Designing a minibinder against the toxin RelE

The target is the addiction module toxin RelE, from an unclassified Candidatus Omnitrophota bacterium.

Target sequence: MYNLEISPSAFKYLEQLTKKHKNVADRIAYSLDRLRTEPLMGKKLMGELKGLRSLRVGDYRVIYCVVARKILIQVIKIGHRREIYT

Starting binder: MKRTLRGRILARLRRDPETDELEVLARFYREDGPRLARVPMSKEDYAALRAEEPVILRDATVTFLGDDDETIEVKAWRAYIEDGELVLEEL

The predicted pose of the binder on its target:
């Protein structure tokens, strides 16, 4: 089982979602819990984002990387699909 | 009358380089459904819990996420892992 670490910006976004769209925030939290046992479930990203993965949760995306030698997942960014790559 | 929280550790929050404090994001089971919360602890206590060793978390205010900004302030929690879940029992 992998440990998760969340960046300050990703946490701020999740915190805002908890206030504005609680059911979406809950789905994202559930999906983060799943990543701990299924670290590779997100799709690999290419180009400038090579080495990162994107987990789809409805219209939202969780950008993360897997640091296998540390058994660690680093959540880099959480955002809406229209905004996440900007 | 003593409060107990049970849930799952989801993540360690990446600490600010300017602080020594570590926060854990947890998903606690509540009567109105699961709720996300921040739990402060030292790096040593976090490591002990991950090794399934019980710890005492002193002055660790649990802060729930959401529009009500609910907190639970206690002098100390007895914290341990049971069946893969984090348990906080008020002392």
């Amino acid at each position: 089982m992998y440990n998760l670490e969340i960046s300050p910006s990703a946490f701020k976004y999740l915190e805002q979602l908890t206030k504005k769209h609680k059911n979406v925030a809950d789905r994202i939290a559930y999906s983060l819990d799943r990543l701990r046992t299924e670290p590779l479930m997100g799709k690999k990203l290419m180009g400038e984002l090579k080495g990162l993965r994107s987990l789809r949760v409805g219209d939202y995306r969780v950008i993360y990387c897997v640091v296998a030698r540390k058994i660690l997942i680093q959540v880099i960014k959480i955002g809406h699909r229209r905004e996440i790559y900007t | 009358m003593k409060r107990t929280l049970r849930g799952r550790i989801l993540a360690r929050l990446r600490r600010d380089p300017e602080t020594d404090e570590l926060e854990v994001l947890a998903r606690f089971y509540r009567e109105d459904g699961p709720r996300l919360a921040r739990v402060p602890m030292s790096k040593e206590d976090y490591a002990a819990l991950r090794a399934e060793e019980p710890v005492i978390l002193r002055d660790a205010t649990v802060t729930f996420l959401g529009d009500d900004d609910e907190t639970i302030e206690v002098k100390a929690w007895r914290a341990y892992i049971e069946d893969g879940e984090l348990v906080l029992e008020e002392l």

Every structure and every effect on binding here is a model's prediction, presumably reasonable but never measured.

1. We begin with histidine in place of the binder's Arg27, and predicted affinity is much higher. The arginine only grazes the target's Ala29. Histidine lies against Asp26, Ala29 and Tyr30 and hydrogen-bonds to Asp26, so a compact polar ring seems to suit this helix surface. The binder's Leu13 also gains contact with the target's Ile6. This mutant becomes our template, the design we edit next.

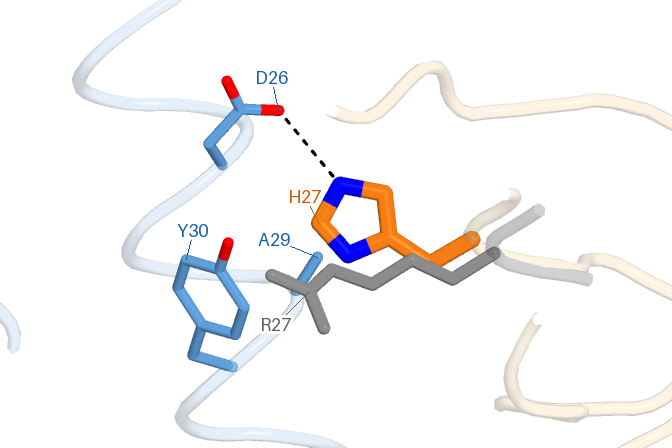
Histidine (orange, as for all new side chains) replaces Arg27 (gray, old) beside the target's Asp26, Ala29 and Tyr30 (blue). Dashes in these pictures mark polar contacts in a single prediction; the text goes by what most predictions agree on, which may be fewer bonds.

2. With arginine in place of Leu13, predicted binding is reduced. Leucine touches the target's Ile6 and Phe11, while arginine keeps only Phe11, probably because a charged group fits poorly between greasy side chains. Elsewhere, the binder's Arg8 settles against the target's Asp33, and its Arg50 loses packing with the target's Asn3. Leucine stays.

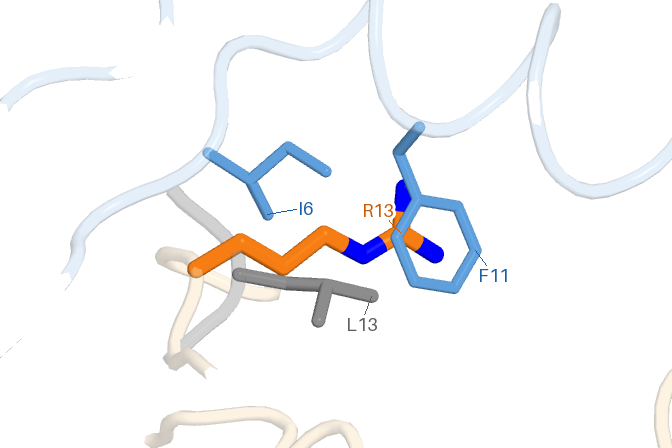
Arginine in place of Leu13, with the target's Ile6 and Phe11.

3. Next come valine in place of Leu10 and alanine in place of Leu36. Together they are expected to hurt badly, and the model cannot place the binder with confidence. In the template, Leu10 rests on the target's Ala29 and Asp33, and Leu36 on its Leu14. Shorter side chains may leave gaps, though we cannot say which edit matters more. We keep neither.

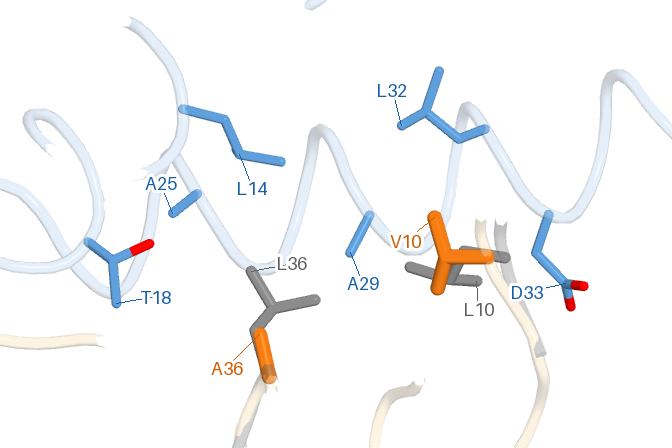
Valine at 10 and alanine at 36, overlaid on the template's pose near the target's Leu14, Ala29 and Asp33.

4. This mutant has tyrosine in place of Ile9 and phenylalanine in place of Arg38. Predicted affinity is far lower, with no reliable pose. The template's Ile9 hydrogen-bonds through its backbone to the target's Arg36, and Arg38 leans on the target's Phe11. Either new ring might disturb the fit, and we drop both.

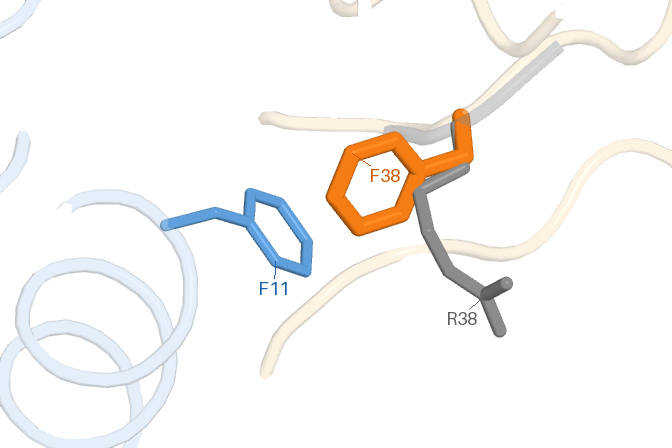
Phenylalanine in place of Arg38, overlaid on the template's pose by the target's Phe11.

5. Phenylalanine in place of Arg14 leaves predicted binding essentially unchanged. The arginine touches the target's Glu5, Ser7 and Pro8 and makes a backbone hydrogen bond with Ile6, whereas phenylalanine retains just Glu5. The contacts don't explain why that loss costs so little. The template stands.

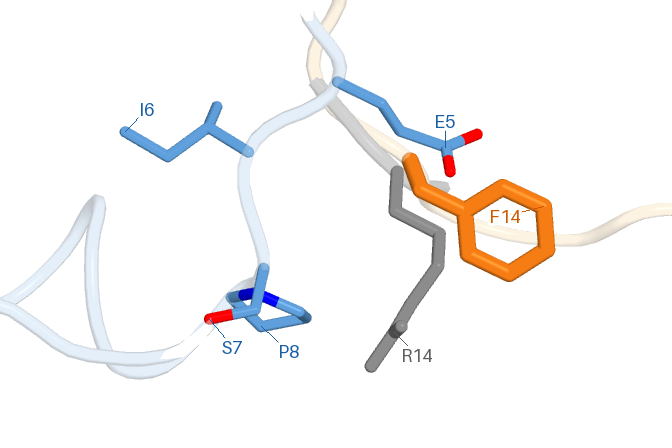
Phenylalanine in place of Arg14, alongside the target's Glu5, Ile6, Ser7 and Pro8.

6. Now take lysine in place of Arg12 together with phenylalanine in place of Leu65. Predicted binding is improved. On the binder's first strand, lysine keeps the backbone hydrogen bonds to the target's Leu4 and Ile6 and still touches Glu5, though without arginine's salt bridge in this pose. In the loop, phenylalanine adds the target's Leu14 to leucine's contacts with Phe11, Glu15 and Thr18.

The binder's Leu13, Leu25 and Leu36 also pick up the target's Pro8, Phe11 and Ala25, respectively. Fuller hydrophobic packing is a plausible cause, but neither edit is tested alone. Both enter the template.

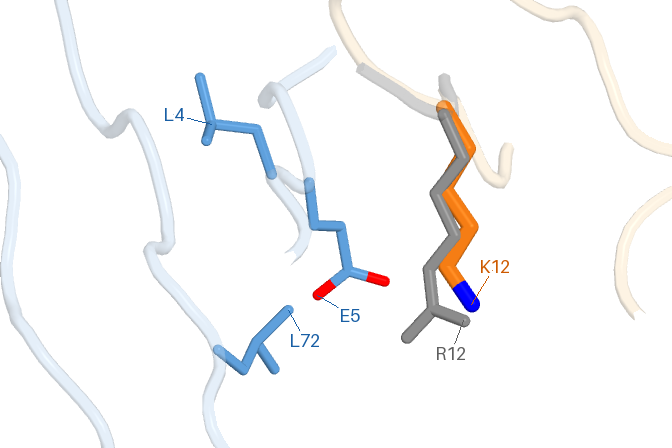
Lysine in place of Arg12, with the target's Leu4, Glu5 and Leu72.

7. On this new template, we return to arginine in place of Leu13, and it is expected to hurt a great deal. Leucine now spans the target's Ile6, Pro8 and Phe11, and arginine again holds only Phe11. The binder's Phe65 also loses the target's Leu14. With more nonpolar packing to disrupt, the charge apparently costs more, so we keep leucine.

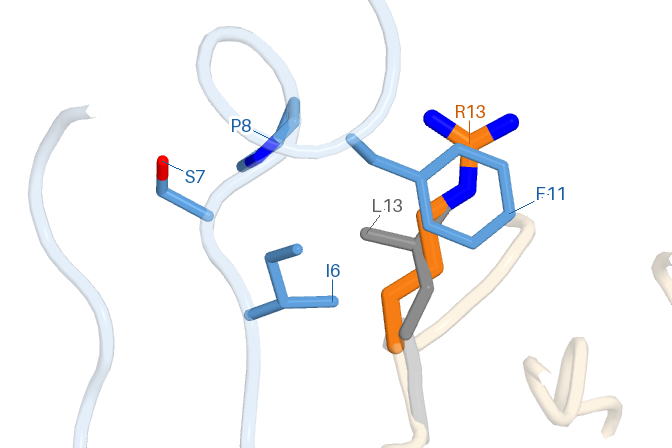
Arginine in place of Leu13, near the target's Ile6, Ser7, Pro8 and Phe11.

8. Valine in place of Phe65 gives much lower predicted affinity, and the pose becomes uncertain. The ring covers the target's Phe11, Leu14, Glu15 and Thr18. Valine is hydrophobic too, but probably too short to span that patch. Phenylalanine stays.

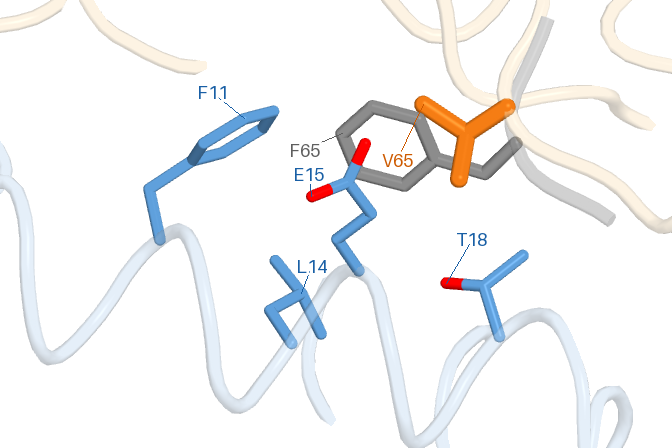
Valine in place of Phe65, facing the target's Phe11, Leu14, Glu15 and Thr18.

9. When we put serine in place of Arg38, predicted binding is sharply reduced, and no trustworthy pose emerges. In the current template, this arginine lies on the target's Phe11 and forms a salt bridge with Glu15. Serine has neither the length nor the charge to do the same, and we discard it.

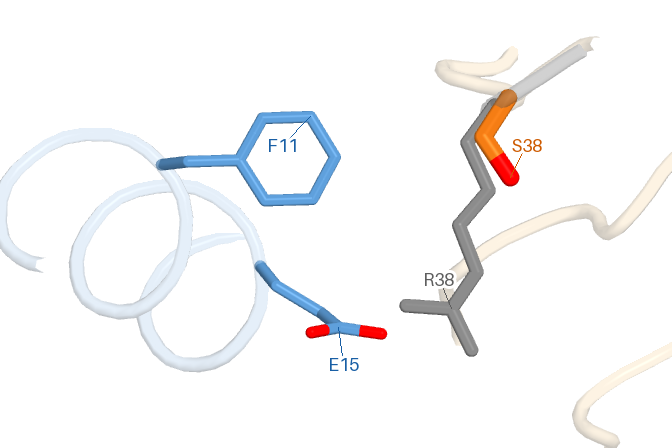
Serine in place of Arg38, overlaid on the template's pose near the target's Phe11 and Glu15.

10. Lysine in place of Gly66 is expected to hurt severely, leaving the binder's position in doubt. This loop glycine just brushes the target's Thr18 and Lys19. A side chain could crowd the helix or strain a turn that relies on glycine's flexibility. We keep glycine.

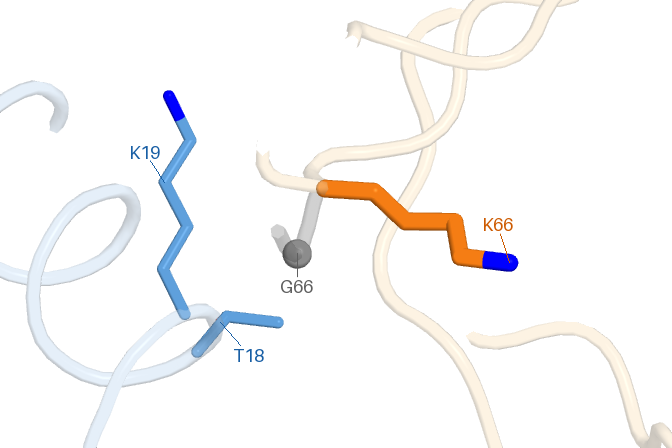
Lysine in place of Gly66, next to the target's Thr18 and Lys19.

11. With isoleucine in place of Arg38, predicted affinity is far lower, and the model finds no convincing arrangement. Isoleucine could offer the target's Phe11 a greasy surface, but it cannot pair with Glu15. Taken with serine, this suggests that arginine's reach, its charge or both matter here. Arginine stays.

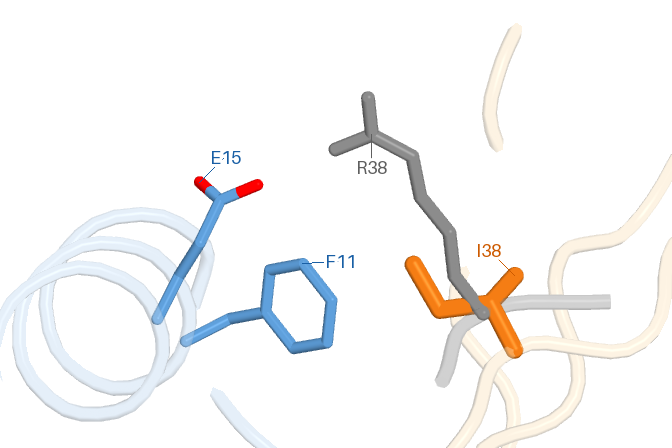
Isoleucine in place of Arg38, with the target's Phe11 and Glu15.

12. For lysine in place of Phe65, predicted binding is greatly reduced, again without a dependable pose. Lysine might in principle pair with the target's Glu15, but it is a poor cover for Phe11 and Leu14. Like valine, it lacks the broad nonpolar face this patch seems to need, so the template is unchanged.

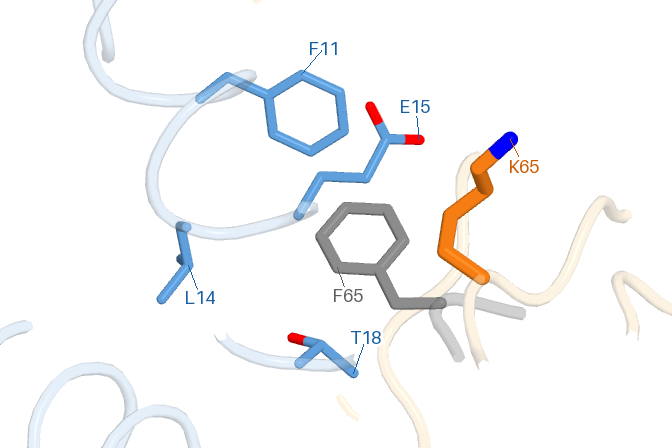
Lysine in place of Phe65, opposite the target's Phe11, Leu14, Glu15 and Thr18.

13. Glutamine in place of Gly66 is expected to hurt heavily, and the binder cannot be placed reliably. Glutamine is neutral, so repulsion from the target's Lys19 cannot account for both edits at this position. Limited room or the loop's shape fits both better. Glycine remains.

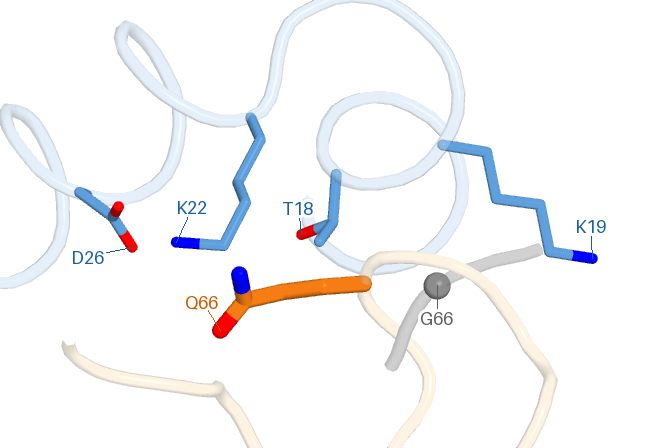
Glutamine in place of Gly66, overlaid on the template's pose near the target's Thr18, Lys19, Lys22 and Asp26.

14. Moving to the binder's helix, we put glutamine in place of Arg50, and predicted affinity is higher. Both residues hydrogen-bond to the target's Asn3, but arginine also brings a positive charge close to the target's Arg36. Glutamine presumably relieves that repulsion while keeping the bond. We carry it forward.

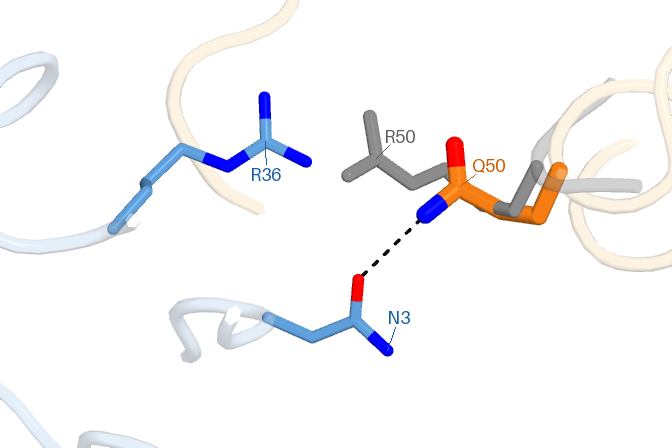
Glutamine in place of Arg50, with the target's Asn3 and Arg36.

15. Phenylalanine in place of Lys12 is expected to help. In this template, lysine touches the target's Glu5 and does form a salt bridge with it. Phenylalanine gives up that charge pair but spreads over Asn3, Leu4, Glu5 and Leu72, keeping the backbone bonds to Leu4 and Ile6. The binder's Tyr46 also gains packing and a hydrogen bond with Asn3. Covering the target's strands seems worth more than the salt bridge, and this mutant becomes the template.

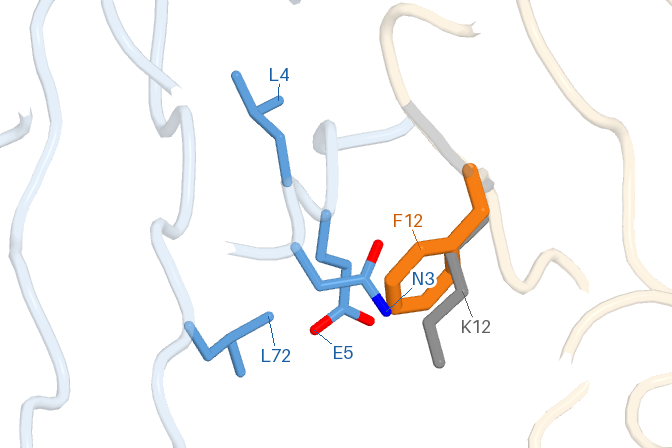
Phenylalanine in place of Lys12, with the target's Asn3, Leu4, Glu5 and Leu72.

16. With methionine in place of Phe12, predicted binding is strongly reduced. The backbone bonds and the contact with the target's Glu5 survive, but packing on Asn3, Leu4 and Leu72 disappears. A flexible chain apparently cannot stand in for the flat ring, and unlike lysine, it offers Glu5 no charge in compensation. We keep phenylalanine.

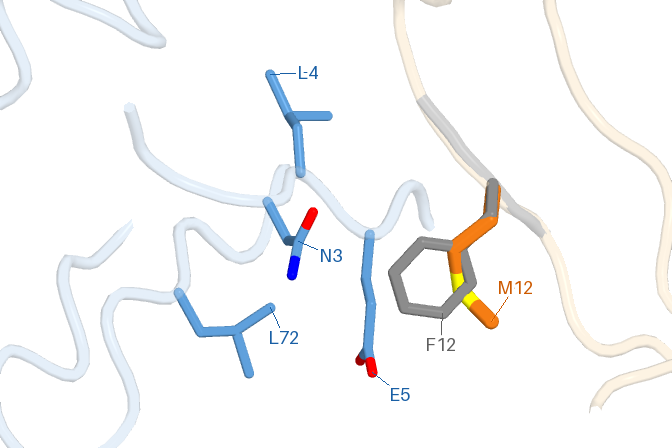
Methionine in place of Phe12, with the target's Asn3, Leu4, Glu5 and Leu72.

The best design overall is mutant 15, carrying Phe12, His27, Gln50 and Phe65. Its interface is modelled with confidence, and its predicted affinity is much higher than that of the starting binder.

Final binder: MKRTLRGRILAFLRRDPETDELEVLAHFYREDGPRLARVPMSKEDYAALQAEEPVILRDATVTFFGDDDETIEVKAWRAYIEDGELVLEEL

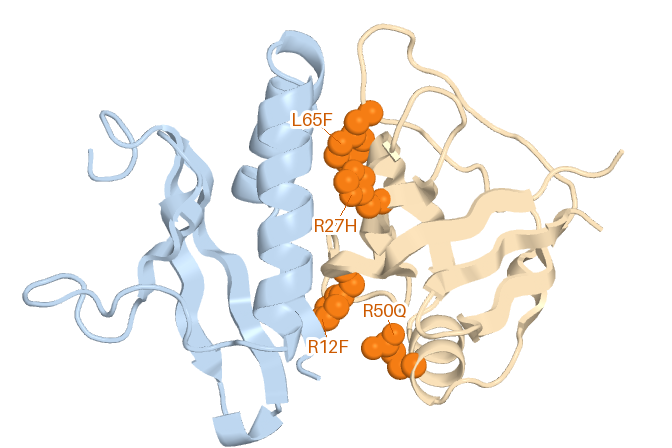
The final complex, with the target pale blue, the binder pale orange and the side chains that differ from the start as orange spheres.

So what does this target want? The predictions favor a binder strand that pairs backbone to backbone with the target's Leu4 and Ile6, with an aromatic ring at binder position 12 reaching Asn3 and Leu72. Around the target's Phe11 and Leu14, they favor ample hydrophobic cover from Leu13 and Phe65, supported by Arg38. The binder's Leu10 and Leu36, tested only together, are best left at full size. By the target's Asp26, Ala29 and Tyr30, the preference is for a compact hydrogen-bonding ring, His27, and near its Arg36, for a neutral polar residue at binder position 50.

On the binder, the predictions argue against positive charge at 13, 50 or 65, a small side chain at 65, methionine at 12, and serine or isoleucine at 38. They also favor leaving Gly66 as glycine, even though it makes almost no contact with the target.